# Predicted Effects of Substitutions in a Nanobody Against a MerR Family Transcriptional Regulator

The target is a MerR family transcriptional regulator from Bacillales, and the binder is a nanobody.

Target sequence: MNKTLNIREMSELTGLTAHTLRYYEKAGLLAPVSRDGQGYRSYTERDVEWVRFLRLLRDMDMPIQEMKRYSDLRSAGDSTVTERRLMLEEHQERVRRQLERLKEDMEKVEDKIRLYKQMEERVEAGHAE

Starting binder sequence, the first reference: EVQLVESGGGLVQAGGSLRLSCAASGRTSDILYMGWFRQAPGKERTFVARIFVPFGWTYYADSVKGRFTISRDNAKNTVYLQMNSLKPEDTAIYYCAADPGYDDSGLYDYWGQGTQVTVSS

Computed backbone of the complex, before any changes:
């Protein structure tokens, strides 16, 4: 017996909505998904593995168009391994820069919080302004 | 980050039975596969059995089909390998392994330290 998932099971397992899963197929991020005898989508373990990786890339803010480029390269086979690595390295660098900006922004928010705490102390002590 | 701890290894006579356990702890919610591998002296590590965690689908090496059963206790995050009708050829270090399933490289991300199983004739 072939072991497969329907779209509801796939959605629950991957955390993607059924709508997003259909969109991924339409956008070319997945190969055309097999259908069962009643015409419903039938996903394999390999589909689960691939969608989990696509979700990781999306959670790291990879644009859909880049995810499609990556998917096309993967479908072309081992001849594109170097290009796929370079794409992931480039995206990793973008994420690293975002992390640095977030750290800086957190420091600014911390400064604002300290200012408000000082203002609260003045209000409590009757030095309101 | 997942830690795996095997137990249940030991010495057993041919034809006997043994049950291995593997307790998983840490970030186990991302684990898609858990399984058992074994390494006999002087040999490469080989696949024994695996379970697809979400639905409990099981897979076995031909050499153990019908004798070994992999199962999982969802409440305890523990995987078992029931080994029946043991043969001297089953003598090996048995390793528990777990993987998040991001690709099909065949390389599991997490490994236990192994437990010795010795089957005497």

The structures and binding effects described here are all computed predictions, and none has been measured. Residues are numbered sequentially along each chain.

## 1. L32D, F52H, P54L and T58Y

With L32D in CDR1 and F52H, P54L and T58Y in CDR2, the mutant is predicted to hold the target more loosely than the reference does. In the reference, L32 lies against the target's V48 and R52, F52 against E45 and P54 against L13, while the backbone of T58 hydrogen-bonds to K3. The mutant has no reliably modelled position, so its own contacts are unknown. One plausible reason is that D32 sets a charged group against the hydrophobic V48. The reference is unchanged.

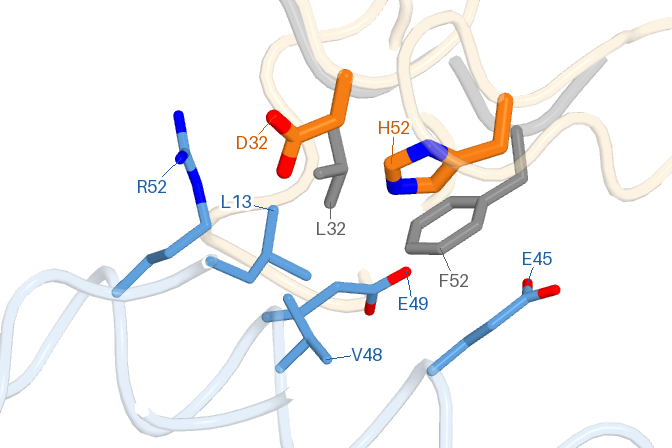
L32D and F52H laid onto the earlier design's pose, with old side chains in gray, new ones in orange and the target's L13, E45, V48, E49 and R52 in blue. In every panel, a dashed line is a polar contact in that particular model; the text follows the consensus of the predictions, so the two can differ.

## 2. P54V and P100Y

The predicted affinity of the mutant carrying P54V (CDR2) and P100Y (CDR3), set against the reference, comes out behind. P54 rests on the target's L13, and the backbone of P100 hydrogen-bonds to R52. Neither contact can be traced in the mutant, whose placement is uncertain. Valine is hydrophobic too, so lost greasiness does not explain the result; the rigidity of the prolines may matter instead. The reference stays as it is.

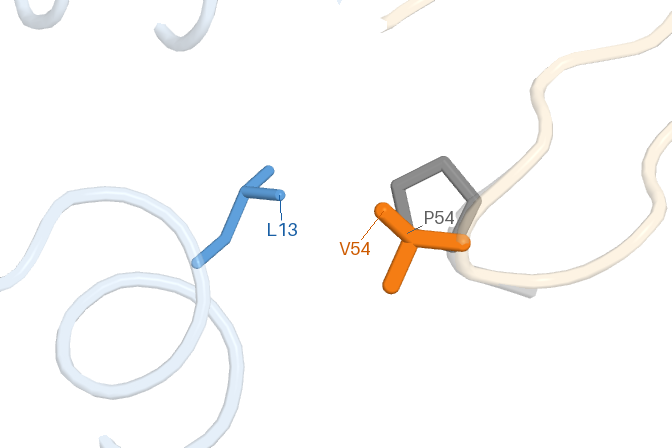
The P54V substitution beside the target's L13.

## 3. D30A and Y59R

The model has D30A (CDR1) and Y59R (CDR2) together weakening the interface with the target. The backbone of D30 hydrogen-bonds to the target's R52, a bond that does not depend directly on the aspartate side chain. Y59 lies against K3 and E45 and also hydrogen-bonds to E45. Arginine could attract E45, but it also brings a like charge towards K3, which may contribute to the loss. No dependable pose shows which effect prevails, and neither substitution is kept.

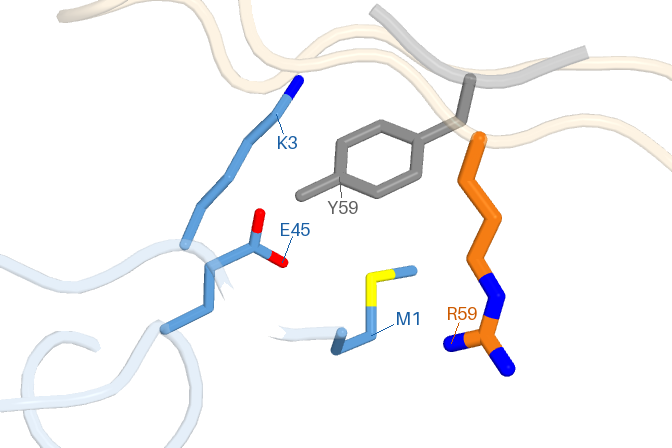
The Y59R substitution with the target's M1, K3 and E45.

## 4. I31T, F55R, Y102F and D104N

With I31T (CDR1), F55R (CDR2), Y102F and D104N (both CDR3), the mutant is predicted to hold on to the target more tightly than the reference does. F55, which lies against the target's L5 and E9, gives way to an arginine that keeps L5 and forms a salt bridge with E9. F102 stays on R52 and reaches F53 as well. D104 gives up its salt bridge with R46, and N104 comes only marginally near E49. Residue 31 has no steady contact before or after.

Elsewhere, the unchanged F52 now reaches L13, and D103 settles against W50 despite lying near the like-charged E49. The opposite charges of R55 and E9 may help, but the four substitutions are not separated. All four carry forward into the new reference.

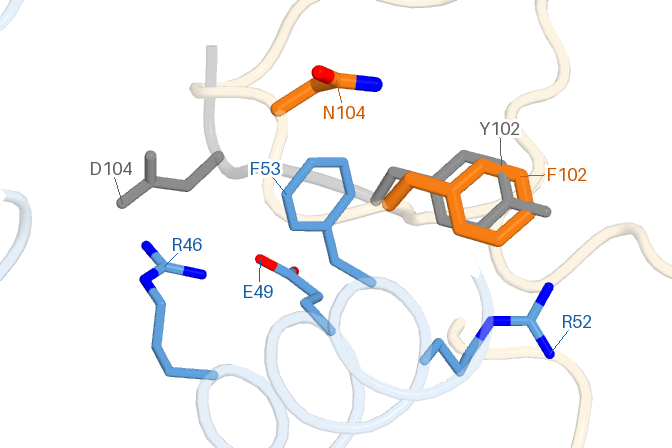
The Y102F and D104N substitutions with the target's R46, E49, R52 and F53.

## 5. Y33L, P54S, R55Y and Y59R

The predicted affinity of the mutant with Y33L (CDR1) and P54S, R55Y and Y59R (CDR2), set against the reference, comes out far behind. In the reference, Y33 hydrogen-bonds to the target's E45 and E49 and lies against both. P54 meets L13, R55 pairs with E9, and Y59 contacts K3 and E45. The mutant's pose is too uncertain to show what replaces these contacts. A likely contributor is L33, whose side chain cannot hydrogen-bond to the two glutamates. The reference is retained.

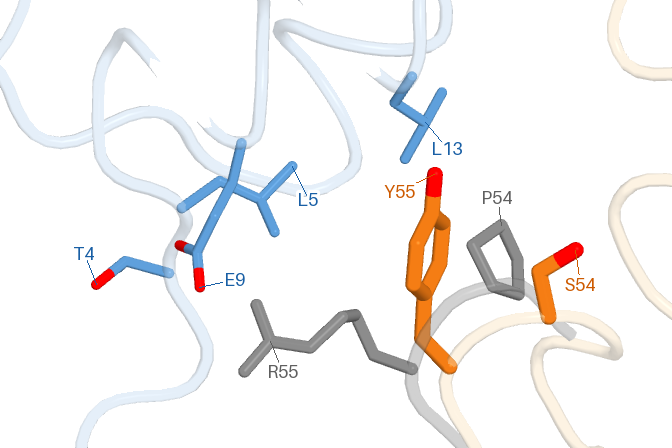
R55Y and P54S laid onto the earlier design's pose, with the target's T4, L5, E9 and L13.

## 6. F52V and Y59N

The model has F52V and Y59N, both in CDR2, greatly weakening the interface with the target. F52 spans the target's L13, E45 and V48, while Y59 lies on K3 and E45 and hydrogen-bonds to E45. Both replacements are smaller and lack an aromatic ring, so they probably cover less of this surface. The pair is untested separately, and the mutant cannot be placed with confidence. Neither substitution is carried forward.

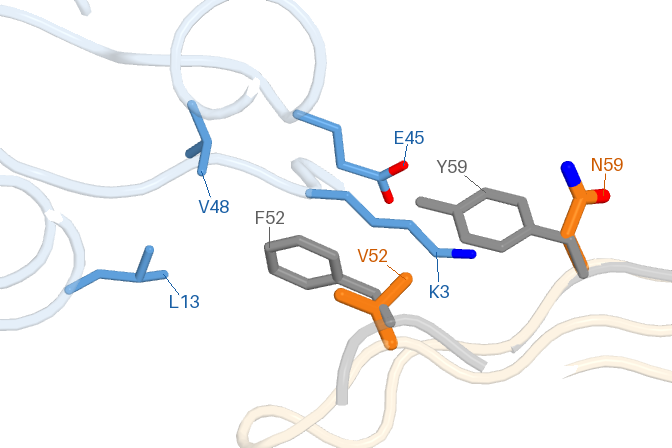
F52V and Y59N laid onto the earlier design's pose, with the target's K3, L13, E45 and V48.

## 7. S29F, L32N, P54L and N104S

With S29F and L32N (CDR1), P54L (CDR2) and N104S (CDR3), the mutant is predicted to hold the target far more loosely than the reference does. L32 contributes a hydrophobic contact with the target's V48 and also touches R52; P54 covers L13. S29 has no steady contact, and N104 makes only slight contact with E49. The polar N32 is probably a poorer partner for V48, although the other substitutions may share the blame. The modelling yields no trustworthy pose, and the reference remains.

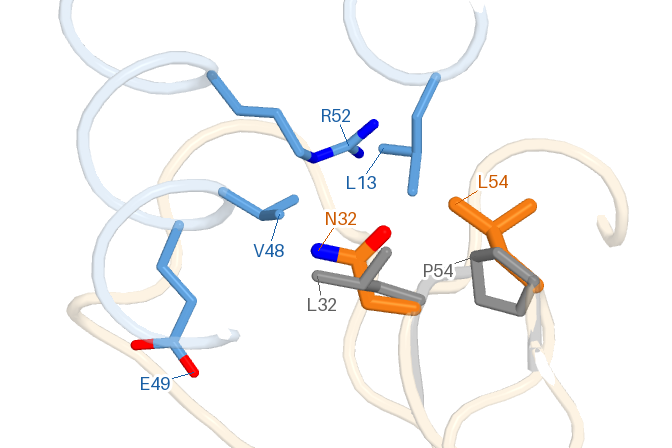
L32N and P54L laid onto the earlier design's pose, with the target's L13, V48, E49 and R52.

## 8. L32H, F52H, R55P and F102L

The predicted affinity of the mutant with L32H (CDR1), F52H and R55P (CDR2) and F102L (CDR3), set against the reference, comes out far behind. These positions meet separate parts of the target: L32 lies on V48 and R52, F52 on L13, E45 and V48, R55 on L5 and E9, and F102 on R52 and F53. L102 stays hydrophobic but loses the aromatic ring facing R52 and F53, which may cost binding. Where the altered side chains settle is unclear. The reference does not change.

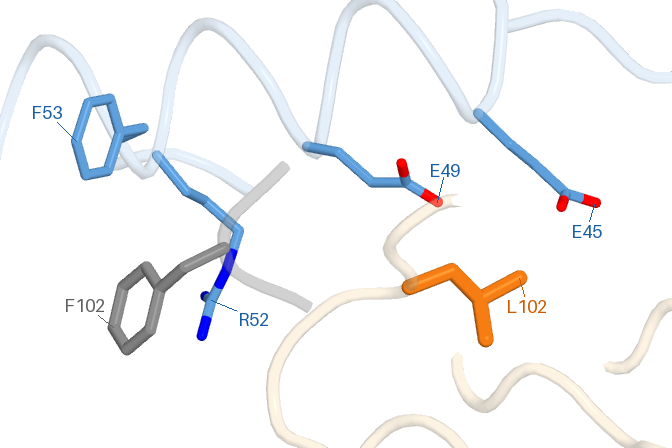
F102L laid onto the earlier design's pose, with the target's E45, E49, R52 and F53.

## 9. Y33F, F52Y, G101P and D103T

The model has Y33F (CDR1), F52Y (CDR2), G101P and D103T (both CDR3) greatly weakening the interface with the target. Y33F keeps the ring but removes the hydroxyl, and with it the means to hydrogen-bond to the target's E45 and E49; this is one plausible source of the loss. F52 covers L13, E45 and V48. G101 lies at the edge of E49 and R52, and D103 pairs with R74 and rests on W50. With no secure pose, their shares cannot be divided. The reference stands.

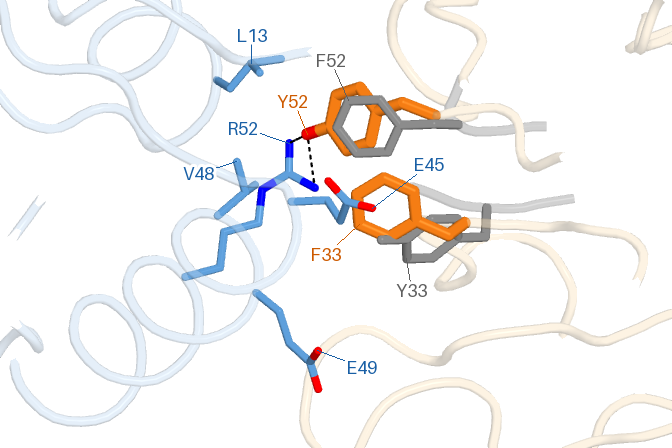
The F52Y and Y33F substitutions with the target's L13, E45, V48, E49 and R52.

## 10. F52L, T58D, Y59L and N104R

With F52L, T58D and Y59L in CDR2 and N104R in CDR3, the mutant is predicted to hold the target far more loosely than the reference does. F52 touches the target's L13, E45 and V48, the backbone of T58 bonds to K3, and N104 is only loosely near E49. Y59 contacts K3 and E45, and its hydrogen bond to E45 is beyond the reach of leucine's chemistry, a probable part of the loss. The mutant's contacts remain unresolved, and none of the four substitutions is adopted.

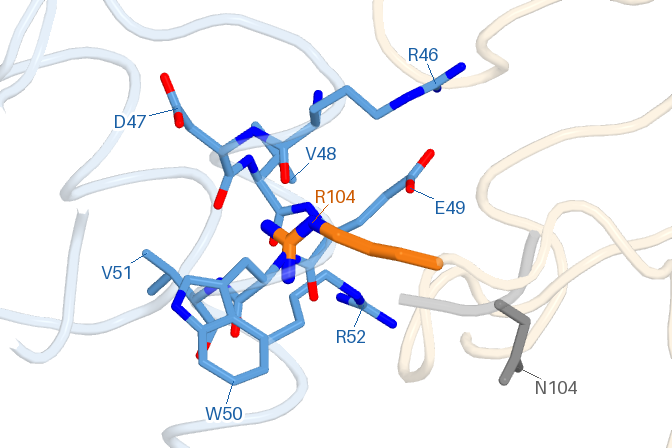
N104R laid onto the earlier design's pose, with the target's R46, D47, V48, E49, W50, V51 and R52.

## 11. R55L and F102Y

The predicted affinity of the mutant with R55L (CDR2) and F102Y (CDR3), set against the reference, comes out far ahead. L55 keeps the contact with the target's L5 but gives up the salt bridge with E9. Y102, the residue found here in the starting design, lies against R52 and F53 just as F102 does. The listed contacts therefore do not account for so large a gain. Leucine may suit its hydrophobic neighbor L5 better than a charged arginine does, but the pair is not tested apart. Both substitutions enter the new reference.

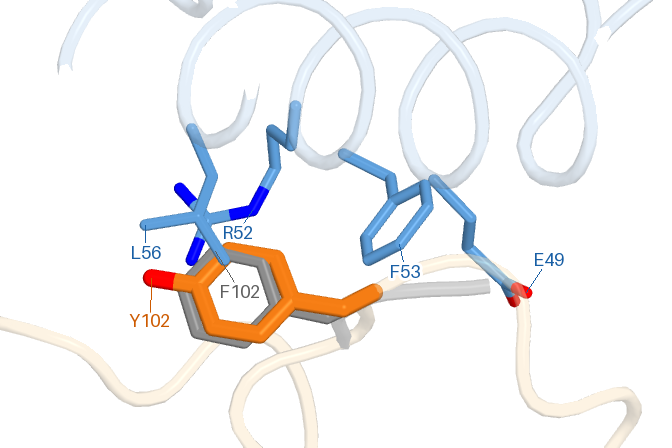
The F102Y substitution with the target's E49, R52, F53 and L56.

## 12. D30Y, F52E, Y102S and S105D

The model has D30Y (CDR1), F52E (CDR2), Y102S and S105D (both CDR3) greatly weakening the interface with the target. F52 lies on the target's L13, E45 and V48, so glutamate here brings a negative charge close to E45 and a polar group to two hydrophobic residues. That mismatch is a likely contributor. Y102S also removes the ring from R52 and F53, while D30 bonds to R52 through its backbone and S105 only grazes R46. No pose can be relied on, and the reference is kept.

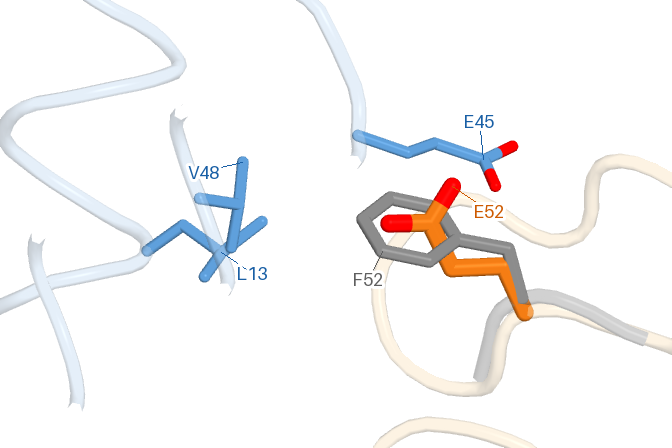
F52E laid onto the earlier design's pose, with the target's L13, E45 and V48.

## 13. L32F, P54L, L55R and W57F

With L32F (CDR1) and P54L, L55R and W57F (CDR2), the mutant is predicted to hold the target far more loosely than the reference does. W57 spans the target's K3, T4, L5 and E45, and the smaller phenylalanine probably covers them less fully. L32 meets V48 and R52, P54 meets L13, and L55 meets L5. L55R restores a residue carried by the previous reference, so it is not necessarily harmful alone. The new arrangement cannot be modelled securely, and the reference remains in place.

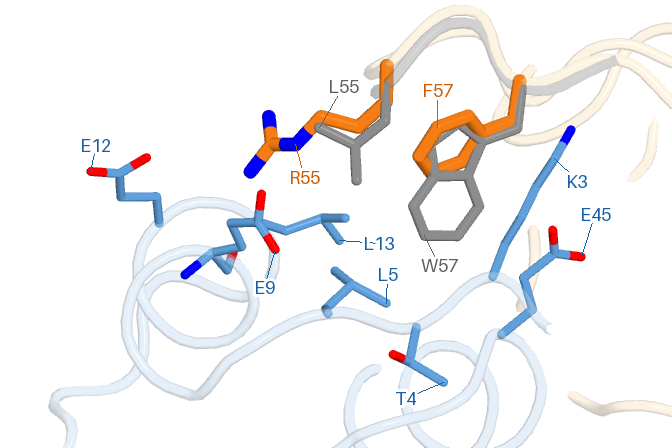
W57F and L55R laid onto the earlier design's pose, with the target's K3, T4, L5, E9, E12, L13 and E45.

## 14. G101V, D103G, N104E and S105T

The predicted affinity of the mutant with G101V, D103G, N104E and S105T, all in CDR3, comes out far behind that of the reference. D103 forms a salt bridge with the target's R74 and rests on W50, though E49 lies close with the same charge. Glycine has no side chain to make these contacts, which may explain part of the loss. G101, N104 and S105 have only marginal contacts, with E49 and R52, E49, and R46 respectively. The mutant's pose is not dependable, and the reference is unaltered.

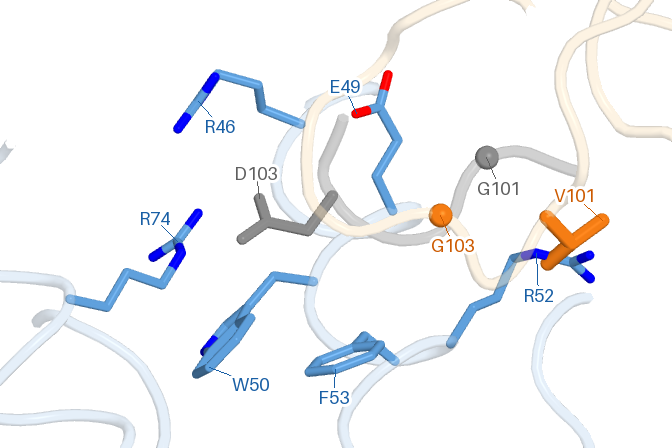
D103G and G101V laid onto the earlier design's pose, with the target's R46, E49, W50, R52, F53 and R74.

## 15. F52Y, W57F, Y59W and D103N

The model has F52Y, W57F and Y59W (CDR2) and D103N (CDR3) greatly weakening the interface with the target. The three CDR2 positions stay aromatic, so aromaticity alone does not preserve predicted binding. They share the target's E45, with F52 also on L13 and V48, W57 on K3, T4 and L5, and Y59 on K3. D103N removes the charge that pairs with R74, a plausible part of the cost. The combination has no convincing pose and is not carried forward.

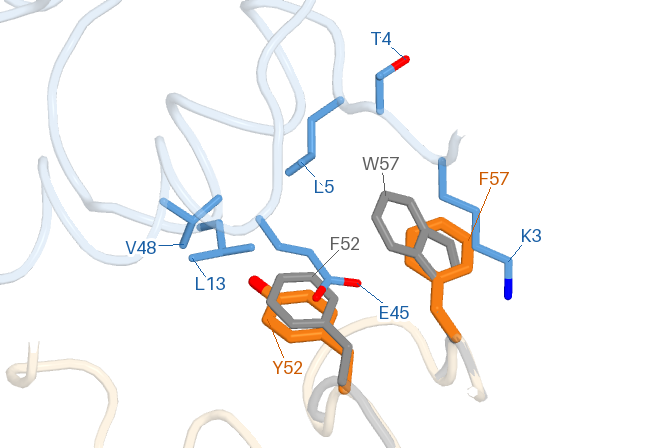
F52Y and W57F laid onto the earlier design's pose, with the target's K3, T4, L5, L13, E45 and V48.

## 16. D30Q, F52Y, L55W and Y102L

With D30Q (CDR1), F52Y and L55W (CDR2) and Y102L (CDR3), the mutant is predicted to hold the target far more loosely than the reference does. L55 lies against the target's L5, and tryptophan, though also hydrophobic, is much larger and may not fit as well. F52 covers L13, E45 and V48, Y102 covers R52 and F53, and the backbone of D30 bonds to R52. Without a trusted pose, the loss cannot be assigned to one position. The reference carries on unchanged.

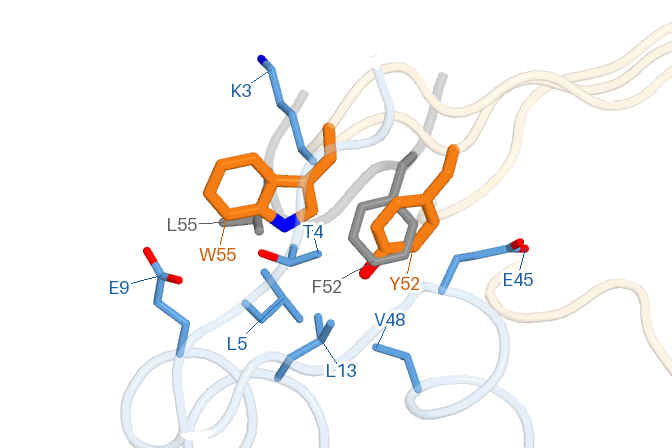
The F52Y and L55W substitutions with the target's K3, T4, L5, E9, L13, E45 and V48.

## 17. Y33R, T58Y, G101K and Y102F

The predicted affinity of the mutant with Y33R (CDR1), T58Y (CDR2), G101K and Y102F (both CDR3), set against the reference, comes out far behind. R33 could attract the target's E45 and E49, which Y33 contacts, so charge at that position does not explain the result. G101K may hurt by bringing a positive charge near R52, although E49 is also close. T58 bonds to K3 through its backbone, and F102 already appears in an earlier reference. The pose is unresolved, and the reference is kept.

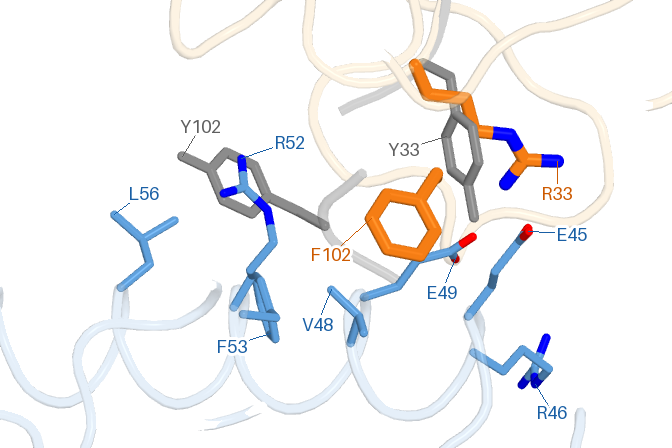
Y102F and Y33R laid onto the earlier design's pose, with the target's E45, R46, V48, E49, R52, F53 and L56.

## The best design

The best predicted design is the mutant from section 11. It differs from the starting binder by I31T, F55L and D104N, with Y102 restored, and is predicted to bind far better; its modelled interface is held with moderate confidence.

Best binder sequence: EVQLVESGGGLVQAGGSLRLSCAASGRTSDTLYMGWFRQAPGKERTFVARIFVPLGWTYYADSVKGRFTISRDNAKNTVYLQMNSLKPEDTAIYYCAADPGYDNSGLYDYWGQGTQVTVSS

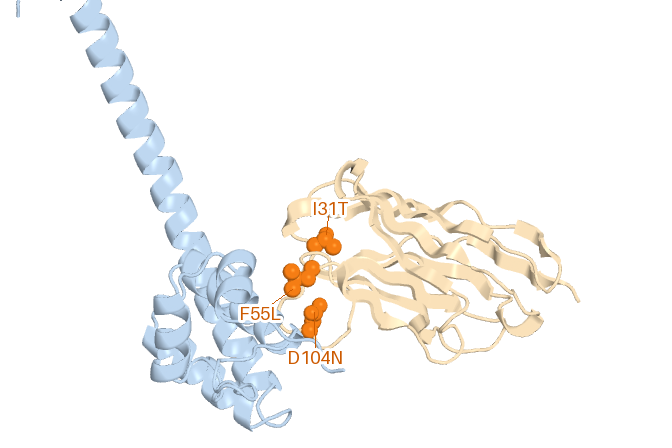
The whole complex, with the target in pale blue, the binder in pale orange and the side chains that differ from the start as orange spheres.

## What this target wants from a binder

The predictions favor a binder that combines hydrophobic cover with well-placed polar groups. At the center, Y33 and Y59 offer both a ring and hydrogen bonds to the target's glutamates, and R50, never varied, forms a salt bridge with E45. F52 and W57 provide broad aromatic cover, L32 meets V48, and P54 meets L13. Every replacement tried at these varied positions falls in a losing mutant, even some that are chemically similar, so keeping the original residues is the safer course.

At position 55, leucine against L5 belongs to the best design, though arginine also appears in an improved one. At position 102, an aromatic residue over R52 and F53 is favored, with both tyrosine and phenylalanine found in improved designs. D103 is best kept for R74 and W50, despite its closeness to E49.

The patterns to avoid are polar or acidic groups against L13 and V48, smaller side chains at positions 52 and 57, and loss of the charge at 103. These lessons remain tentative: every mutant combines substitutions, so no single effect is isolated.